Student: The target is an acetyltransferase from Actinomycetes: MTSQHTTAQHAPAQDLSAGLRPAREGDVGALVTLVQRAYRGEGGWTTEAHLVDGHRTDEAEVRQMLADPAVTLLVLEADEALLGCCYTRRDPADADGIHRAELGLFAVDPSAQSRGIGGRLLEAQAELLREAGVDVLVIQVLQSRPELHAWYERHGFTRTGRSVPFAGNVDWLKVSGLGMDIMERPLQPR

The starting binder is a nanobody: QVQLQESGGGLVQPGGSLRLSCAASGFIFGLSGMSWVRQAPGEGREWVSGISADGDTTDYADSVKGRFTIARDNVKNTLYLLMDSLKSDDTAVYYCAKDRTIHINTKSLDFASWGQGTQVTVSS

This is the structural model for those sequences.
Amino acid sequence: MTSQHTTAQHAPAQDLSAGLRPAREGDVGALVTLVQRAYRGEGGWTTEAHLVDGHRTDEAEVRQMLADPAVTLLVLEADEALLGCCYTRRDPADADGIHRAELGLFAVDPSAQSRGIGGRLLEAQAELLREAGVDVLVIQVLQSRPELHAWYERHGFTRTGRSVPFAGNVDWLKVSGLGMDIMERPLQPR
Amino acid sequence: QVQLQESGGGLVQPGGSLRLSCAASGFIFGLSGMSWVRQAPGEGREWVSGISADGDTTDYADSVKGRFTIARDNVKNTLYLLMDSLKSDDTAVYYCAKDRTIHINTKSLDFASWGQGTQVTVSS
């Protein structure tokens, strides 16, 4: 395999359940470590090390996610190590009755890339959100990451043509004016 | 295809005990909250107990608190209800129900999937 962000594959839900579970309090330290390796380390397909300095998250933020009933934070664990994570946060239905959820903190251990971990996490989140009646899954993707845009497109996301300013500490950006493109994936049939 | 199959029901005397099981397949069991719901003859469904996806949080209806224990085995994909000190008022069909999220259902009865039920009869 020649690409760091190739191919998340769909498979029967039970075969793909190995290691997938909700995060819990005991995971907090390992999650921060995983996220930092994936976002600020070298070589991972989610890395932002050449674009952003500083910590992507911290323990207080992870604990807030665990306590928030609108948040589903999933991990993938193998051999007592966390290899991937992501959260979704459900928003209230907007004025037109469309329920959206936002995908974030999507991280895969660089040493475990190309094993379909990202796709497994994403599809588990999508299945849970569909069952909860959520209509649309939303992601914000750094404008400088076309390979990541392509990955999300292969997983049913489309570009909305909208963008927002970088959501983190702008003093940590290595590249001035970097924004986030908004991409969306419908979750309900039709 | 989500499948939930209850077992372990039967006839028991007041004060007796039963253990219900629910075998689950067709979904990622460890990512769904689960509940037991019962329906007495001629009555509506009553939420009995719920458990979060990871098993760390449980809750019970007041009518069964202290007598019933909900548990799950995420390796065997099985939900349990341990029922002690059974009373005639516990006579009902007991359903296993799959929630839509990782959290405990808060007694809404709005579940994604239901089993076919197992009969529990408490009579002398």
């Amino acid at each position: 395999m020649t690409s760091q962000h190739t191919t998340a594959q769909h498979a029967p839900a039970q075969d793909l359940s190995a290691g997938l579970r909700p995060a819990r309090e005991g995971d907090v330290g390992a999650l921060v470590t995983l996220v930092q390796r994936a976002y600020r380390g070298e070589g991972g397909w989610t890395t932002e090390a050449h674009l952003v300095d500083g910590h992507r998250t911290d323990e207080a933020e992870v604990r807030q996610m665990l306590a928030d009933p609108a948040v589903t934070l999933l991990v993938l664990e193998a051999d007592e190590a966390l290899l991937g994570c992501c959260y979704t946060r459900r928003d209230p239905a907007d004025a037109d009755g469309i329920h959206r959820a936002e995908l974030g903190l999507f991280a895969v251990d660089p040493s475990a890339q190309s094993r379909g971990i990202g796709g497994r996490l994403l599809e588990a989140q999508a299945e849970l959100l569909r069952e909860a009646g959520v209509d649309v899954l939303v992601i914000q993707v750094l404008q400088s990451r076309p390979e990541l845009h392509a990955w999300y497109e292969r997983h049913g996301f489309t570009r909305t043509g909208r963008s927002v300013p970088f959501a983190g500490n702008v003093d940590w950006l290595k590249v001035s004016g970097l924004g986030m493109d908004i991409m969306e994936r419908p979750l309900q049939p039709r | 295809q989500v499948q939930l199959q209850e077992s372990g029901g039967g006839l028991v005397q007041p004060g007796g005990s039963l253990r219900l099981s629910c075998a689950a397949s067709g979904f990622i069991f460890g990512l769904s909250g689960m509940s037991w719901v019962r329906q007495a003859p001629g009555e509506g469904r009553e939420w009995v107990s719920g458990i979060s996806a990871d098993g760390d949080t449980t809750d019970y209806a007041d009518s069964v608190k202290g007598r019933f224990t909900i548990a799950r085995d995420n390796v065997k994909n099985t939900l349990y209800l341990l029922m002690d000190s059974l009373k005639s008022d516990d006579t009902a069909v007991y359903y296993c129900a799959k929630d839509r999220t990782i959290h405990i259902n808060t007694k809404s009865l709005d579940f994604a999937s239901w089993g076919q039920g197992t009969q529990v009869t408490v009579s002398s």

Where do they meet?

Tutor: On a target surface where loop, strand and helix residues form a hydrophobic patch edged by glutamates. In the binder's CDR1 loop, Ile28 rests on target Ser17, and Leu31 lies against Arg21, Pro22, Leu74 and Leu128. In CDR3, Lys98 forms a salt bridge with target Glu131, Arg100 hydrogen-bonds to that glutamate's backbone, and Ile102 meets target Pro22 and Thr72. Numbering runs sequentially along each chain, without an antibody scheme. All structures and outcomes here are computed, and none is confirmed by experiment.

Student: What would you expect Ile28Phe/Thr101Gly/Ile102Leu to do to binding?

Tutor: Probably strengthen it, so this becomes the working design. The larger Phe28 spreads across target Leu16, Ser17, Leu20, Glu123, Ala124 and Glu127. Gly101 makes a backbone hydrogen bond to target Glu131, where threonine had no stable contact, and Leu102 trades target Thr72 for Leu128. The binder shifts, its framework Asn77 gaining a hydrogen bond to target Asp15 while Arg100 loses its own. This mutant alone cannot apportion the credit.

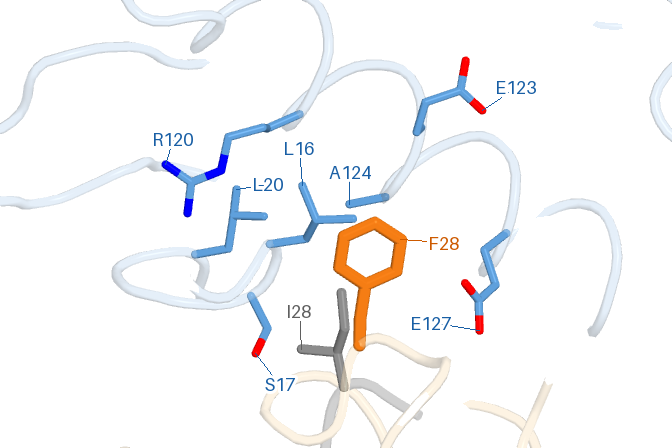
Ile28Phe, with the old side chain gray, the new one orange, and target residues including Leu16, Leu20 and Ala124 blue. Here and below, any dashes link polar atoms that lie close in one sampled model; only those that persist from model to model count as bonds in the text.

Student: Any binding penalty from Phe28Gly/Leu31Phe/Lys98Glu?

Tutor: Yes, a large predicted penalty, with no reliable placement of the binder. Plausibly glycine forfeits the ring's packing, Phe31 crowds leucine's niche, and Glu98 repels target Glu131.

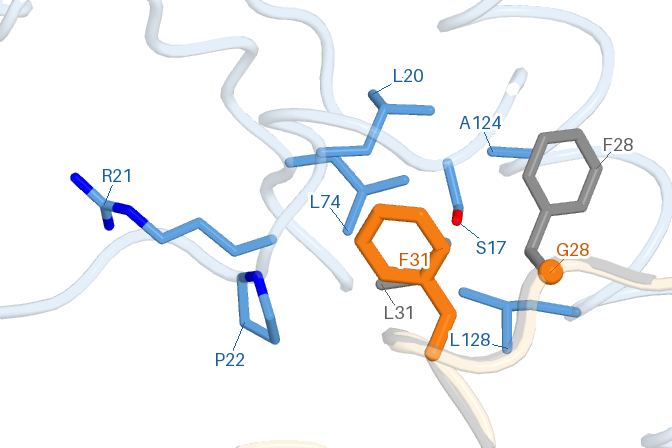
Leu31Phe and Phe28Gly laid onto the earlier design's pose, near target Leu20, Pro22 and Leu128.

Student: Does Phe28Asp/Arg100Gln undermine what the working design does well?

Tutor: Yes, severely in the prediction, which leaves the pose uncertain. Aspartate would bring negative charge near target Glu123 and Glu127, while glutamine removes a positive charge beside Glu131. Either could hurt.

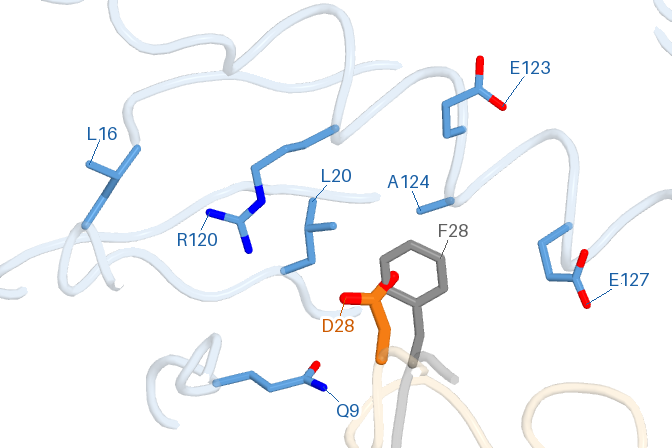
Phe28Asp with target Leu20, Glu123 and Glu127.

Student: How should Phe27Trp/Phe28Leu/Leu31Ile affect binding?

Tutor: Probably weaken it greatly, and no dependable pose emerges. Binder Phe27 only grazes target Glu127, but Phe28 and Leu31 pack broadly. All three replacements are hydrophobic, which suggests that shape matters too.

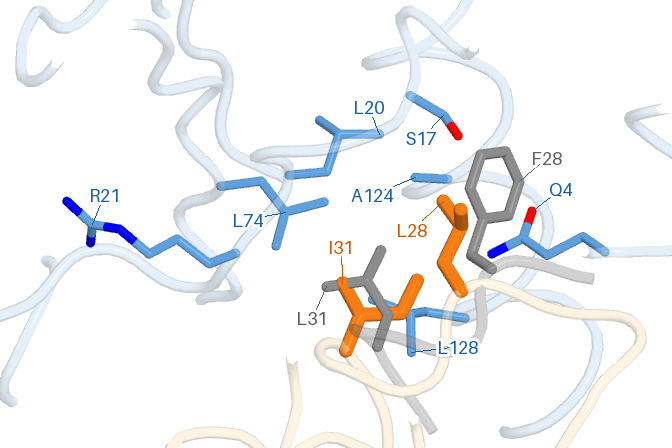
Phe28Leu and Leu31Ile with target Leu20, Leu74 and Leu128.

Student: Is there a cost to Leu31Met/Lys98Asn/Gly101Met?

Tutor: Yes, a heavy one is expected, and the binder's position is unresolved. Asparagine cannot keep the salt bridge to target Glu131, and the methionines may fit poorly where a branched leucine and a tiny glycine sat.

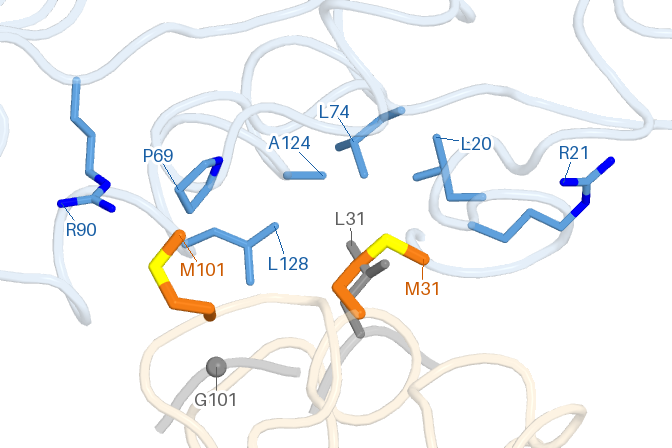
Leu31Met and Gly101Met with target Arg21, Leu74 and Leu128.

Student: Does Gly33Ala/Thr106Ser set the working design back?

Tutor: No, it is predicted to build on it, and both mutations are carried forward. Neither position, in CDR1 and CDR3 respectively, holds a lasting target contact before or after, so the contacts don't explain the gain.

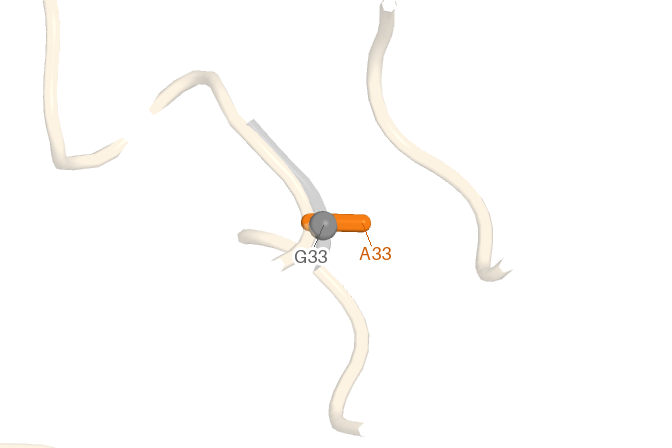
Gly33Ala, with no target residue close enough to draw.

Student: What do you expect from Gly30Arg/Arg100Leu?

Tutor: Probably much weaker binding, with no trustworthy pose. Binder Gly30 skims target Ser17, where arginine may lack room, and Leu100 gives up the positive charge next to target Glu131.

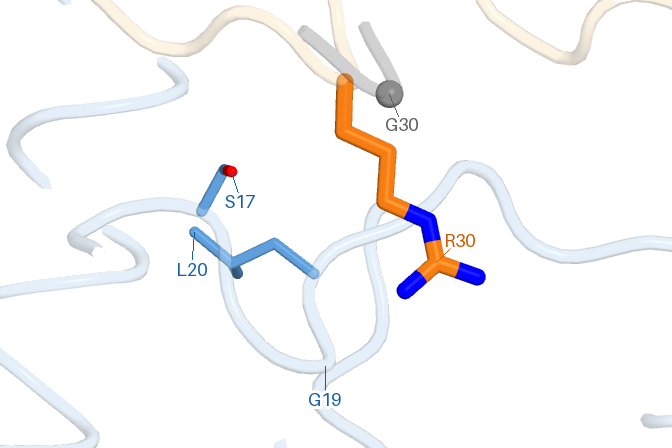
Gly30Arg beside target Ser17, Gly19 and Leu20.

Student: Any penalty from Phe28Arg/Arg100Lys?

Tutor: None to speak of is predicted, and no bonus either, so the working design stays. Arg28 still lies against target Leu16, Glu123 and Ala124, and a salt bridge to Glu127 may offset losing Ser17 and Leu20. Lys100 only brushes target Glu131, where arginine packed.

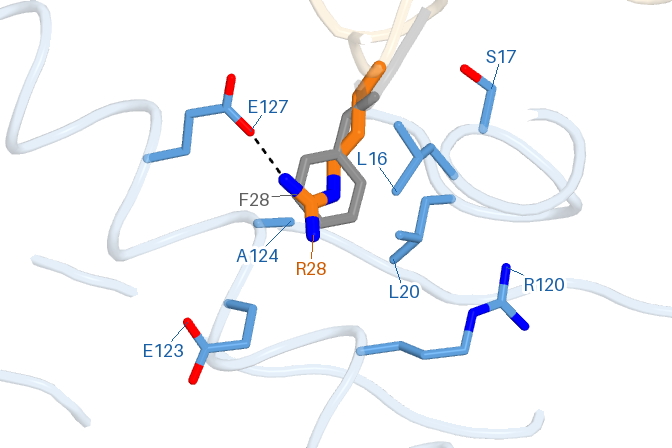
Phe28Arg with target Leu16, Glu123, Ala124 and Glu127.

Student: Does Phe28Lys undermine the working design?

Tutor: Yes, modelled binding falls sharply. Lys28 also pairs with target Glu127 and touches Leu16, Leu20 and Ala124, but it leaves Ser17 and Glu123, and binder Gly101 loses its hydrogen bond. A salt bridge alone apparently cannot replace the ring. Arginine's flat end may imitate it better, though that mutant also changed position 100.

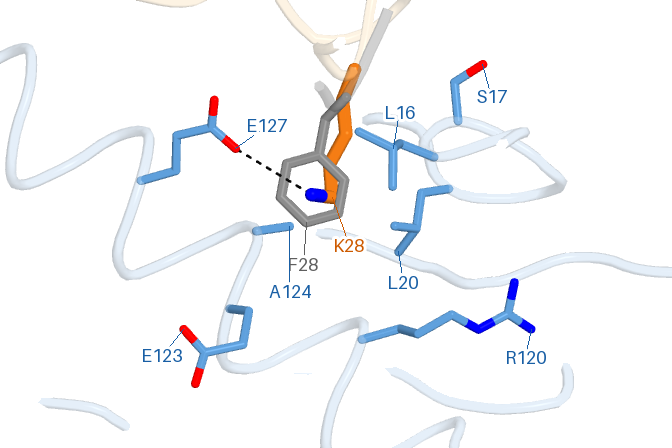
Phe28Lys with target Leu16, Leu20, Ala124 and Glu127.

Student: What would Gly30Ser do to binding, if anything?

Tutor: Probably strengthen it, and it joins the working design. Where glycine hardly reached target Ser17, serine hydrogen-bonds to the backbone of both Ser17 and Leu20. Its small hydroxyl side chain seems well suited to this stretch of exposed main chain.

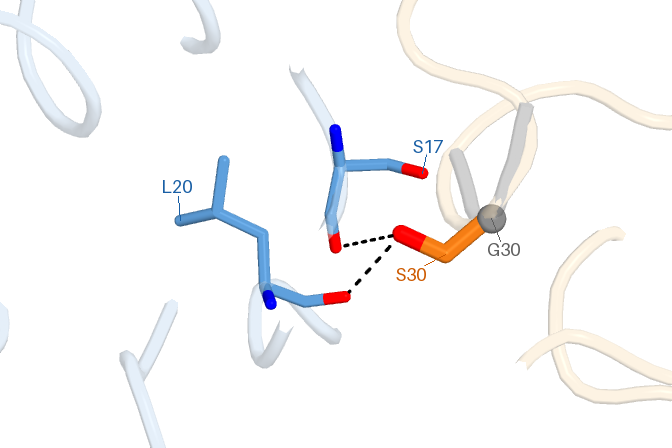
Gly30Ser beside target Ser17 and Leu20.

Student: Does Ser30Gly/Asp99Ser/Gly101Ser carry a penalty?

Tutor: Yes, a large computed one. The hydrogen bonds from binder positions 30 and 101 disappear, while position 99 stays at the fringe of target Glu131. The binder also moves, separating its Asn77 from target Asp15 and its Leu102 from target Leu128.

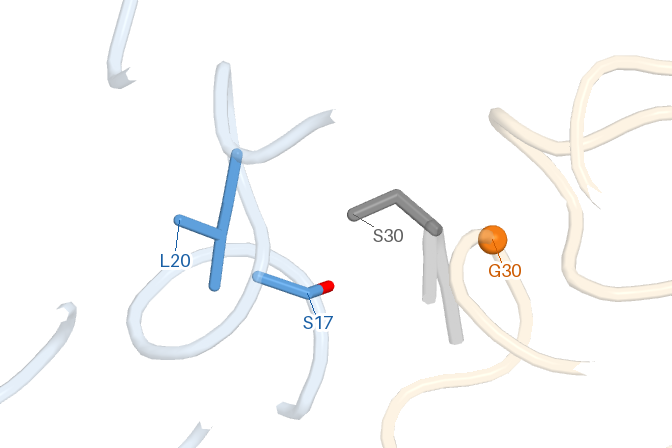
Ser30Gly beside target Ser17 and Leu20.

Student: Does Gly26Asn/Ser30Arg/Gly101Asp erode what the working design has?

Tutor: Yes, it is predicted to fare far worse, without a credible pose. Gly26 has only a glancing contact with target Leu16. Likelier causes are bulky arginine displacing serine's hydrogen bonds and aspartate facing the like charge of target Glu131.

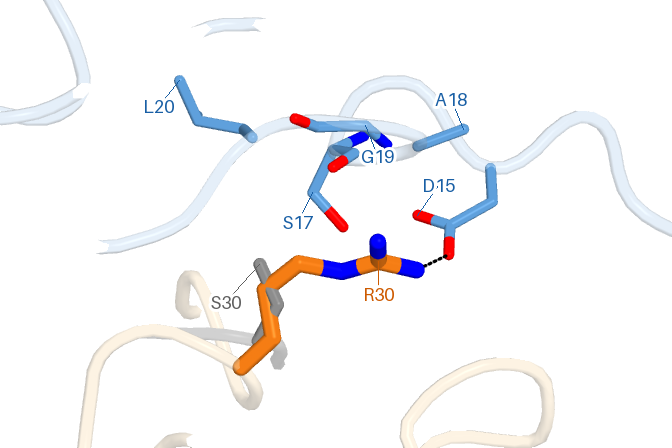
Ser30Arg with target Asp15, Ser17 and Leu20.

Student: How would Phe28Arg/Phe29Tyr/Asp99Arg change binding?

Tutor: Probably weaken it a great deal. Arg28 again bridges to target Glu127, and positions 29 and 99 remain marginal contacts. However, binder Leu31 loses target Pro22, and Gly101 loses its bond to Glu131. Since Arg28 was tolerated earlier, the other mutations may disturb the loops, although the background now differs too.

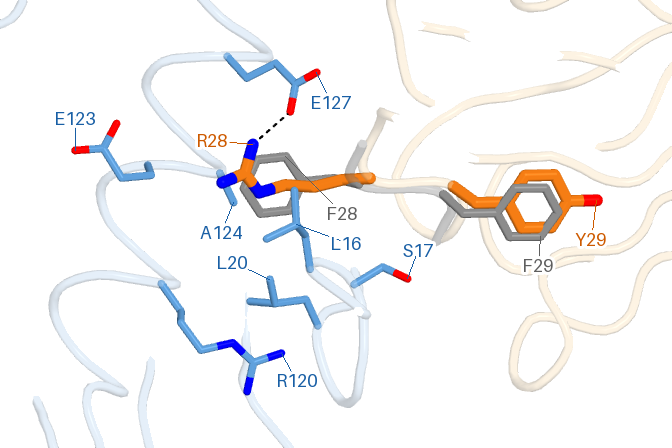
Phe28Arg and Phe29Tyr with target Leu16, Ser17 and Glu127.

Student: Any binding cost to Gly101Glu?

Tutor: Yes, a steep one is predicted. Position 101 loses its backbone bond to target Glu131, and binder Ser30 loses its bond to Ser17. Charge repulsion may contribute, but neutral threonine and serine also lacked the Glu131 bond, so the loop may need glycine's small size or flexibility.

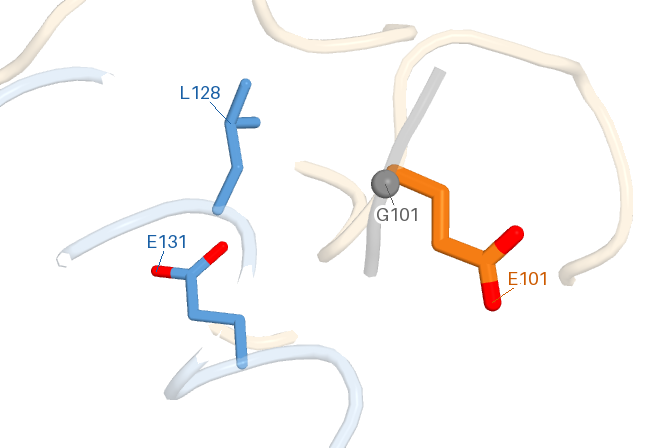
Gly101Glu near target Leu128 and Glu131.

Student: Does Ser30Thr/Lys98Tyr undercut the working design?

Tutor: Yes, expected binding is much weaker. Thr30 keeps the hydrogen bond to target Leu20 but merely rests against Ser17. Tyr98 replaces the salt bridge with faint contacts to target Glu127 and Glu131, and binder Leu102 slips off Leu128. Either mutation could be responsible.

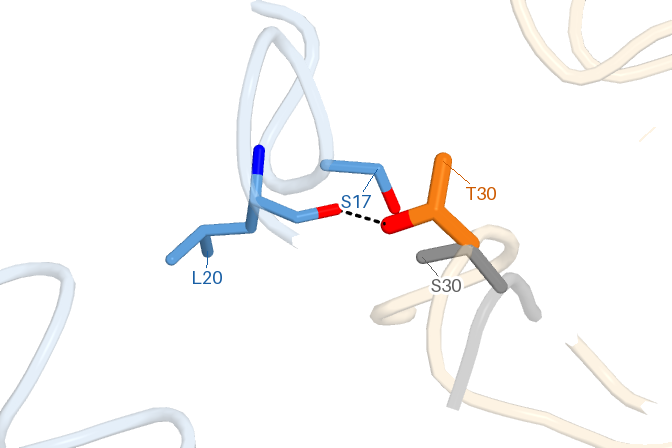
Ser30Thr beside target Ser17 and Leu20.

Student: What would you expect of Phe28Ile?

Tutor: Probably far weaker binding. Isoleucine reaches only target Ser17 and Ala124, giving up Leu16, Leu20, Glu123 and Glu127. Binder Ser30 also loses its bond to Ser17, and Leu31 its contact with Leu20. This reversion isolates the value of Phe28 and suggests that the ring helps seat its neighbours.

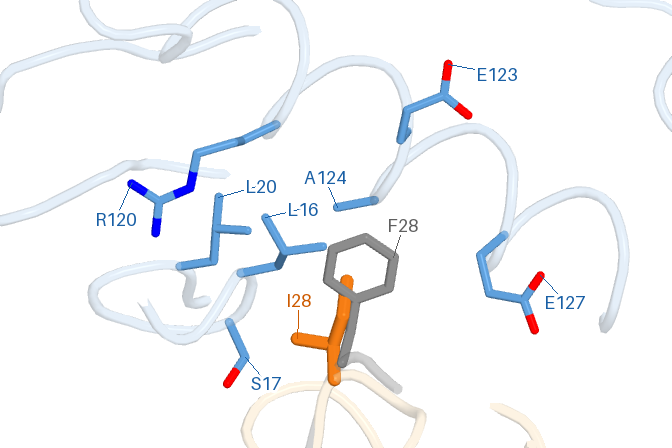
Phe28Ile with target Leu16, Ser17, Leu20 and Ala124.

Student: Which design comes out best overall?

Tutor: The one carrying Ile28Phe/Gly30Ser/Gly33Ala/Thr101Gly/Ile102Leu/Thr106Ser. It is predicted to bind far better than the start, with moderate confidence in the modelled interface.

Its sequence is: QVQLQESGGGLVQPGGSLRLSCAASGFFFSLSAMSWVRQAPGEGREWVSGISADGDTTDYADSVKGRFTIARDNVKNTLYLLMDSLKSDDTAVYYCAKDRGLHINSKSLDFASWGQGTQVTVSS

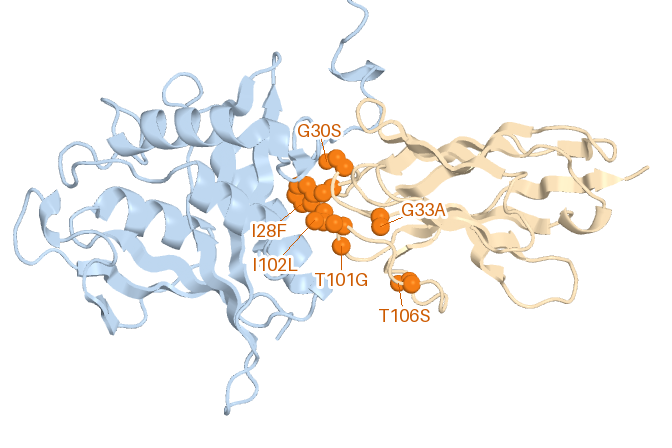
The whole final complex, with the target pale blue, the binder pale orange, and side chains that differ from the start as orange spheres.

Student: So what does this target want from a binder?

Tutor: In CDR1, the predictions favor a broad, flat side chain at 28, with phenylalanine spanning target Leu16, Leu20 and the helix around Ala124. Arginine keeps pace in one combination. They also favor a small hydrogen-bonding serine at 30 against the target backbone, and retain Leu31 on the patch around Pro22, Leu74 and Leu128.

In CDR3, they favor Lys98 and Arg100 beside target Glu131, glycine at 101 for the backbone bond, and hydrophobic Leu102 against Pro22 and Leu128. Framework Asn77 adds hydrogen bonds to target Asp15 and Ser17. The case for binder positions 31, 98, 100 and 102 is less certain, since none changes alone, and Asn77 is never varied.

The predictions argue against isoleucine or lysine at 28 and glutamate at 101. More tentatively, they disfavor small or acidic residues at 28, bulk at 30, any other side chain at 101, and losing the positive charge at 98.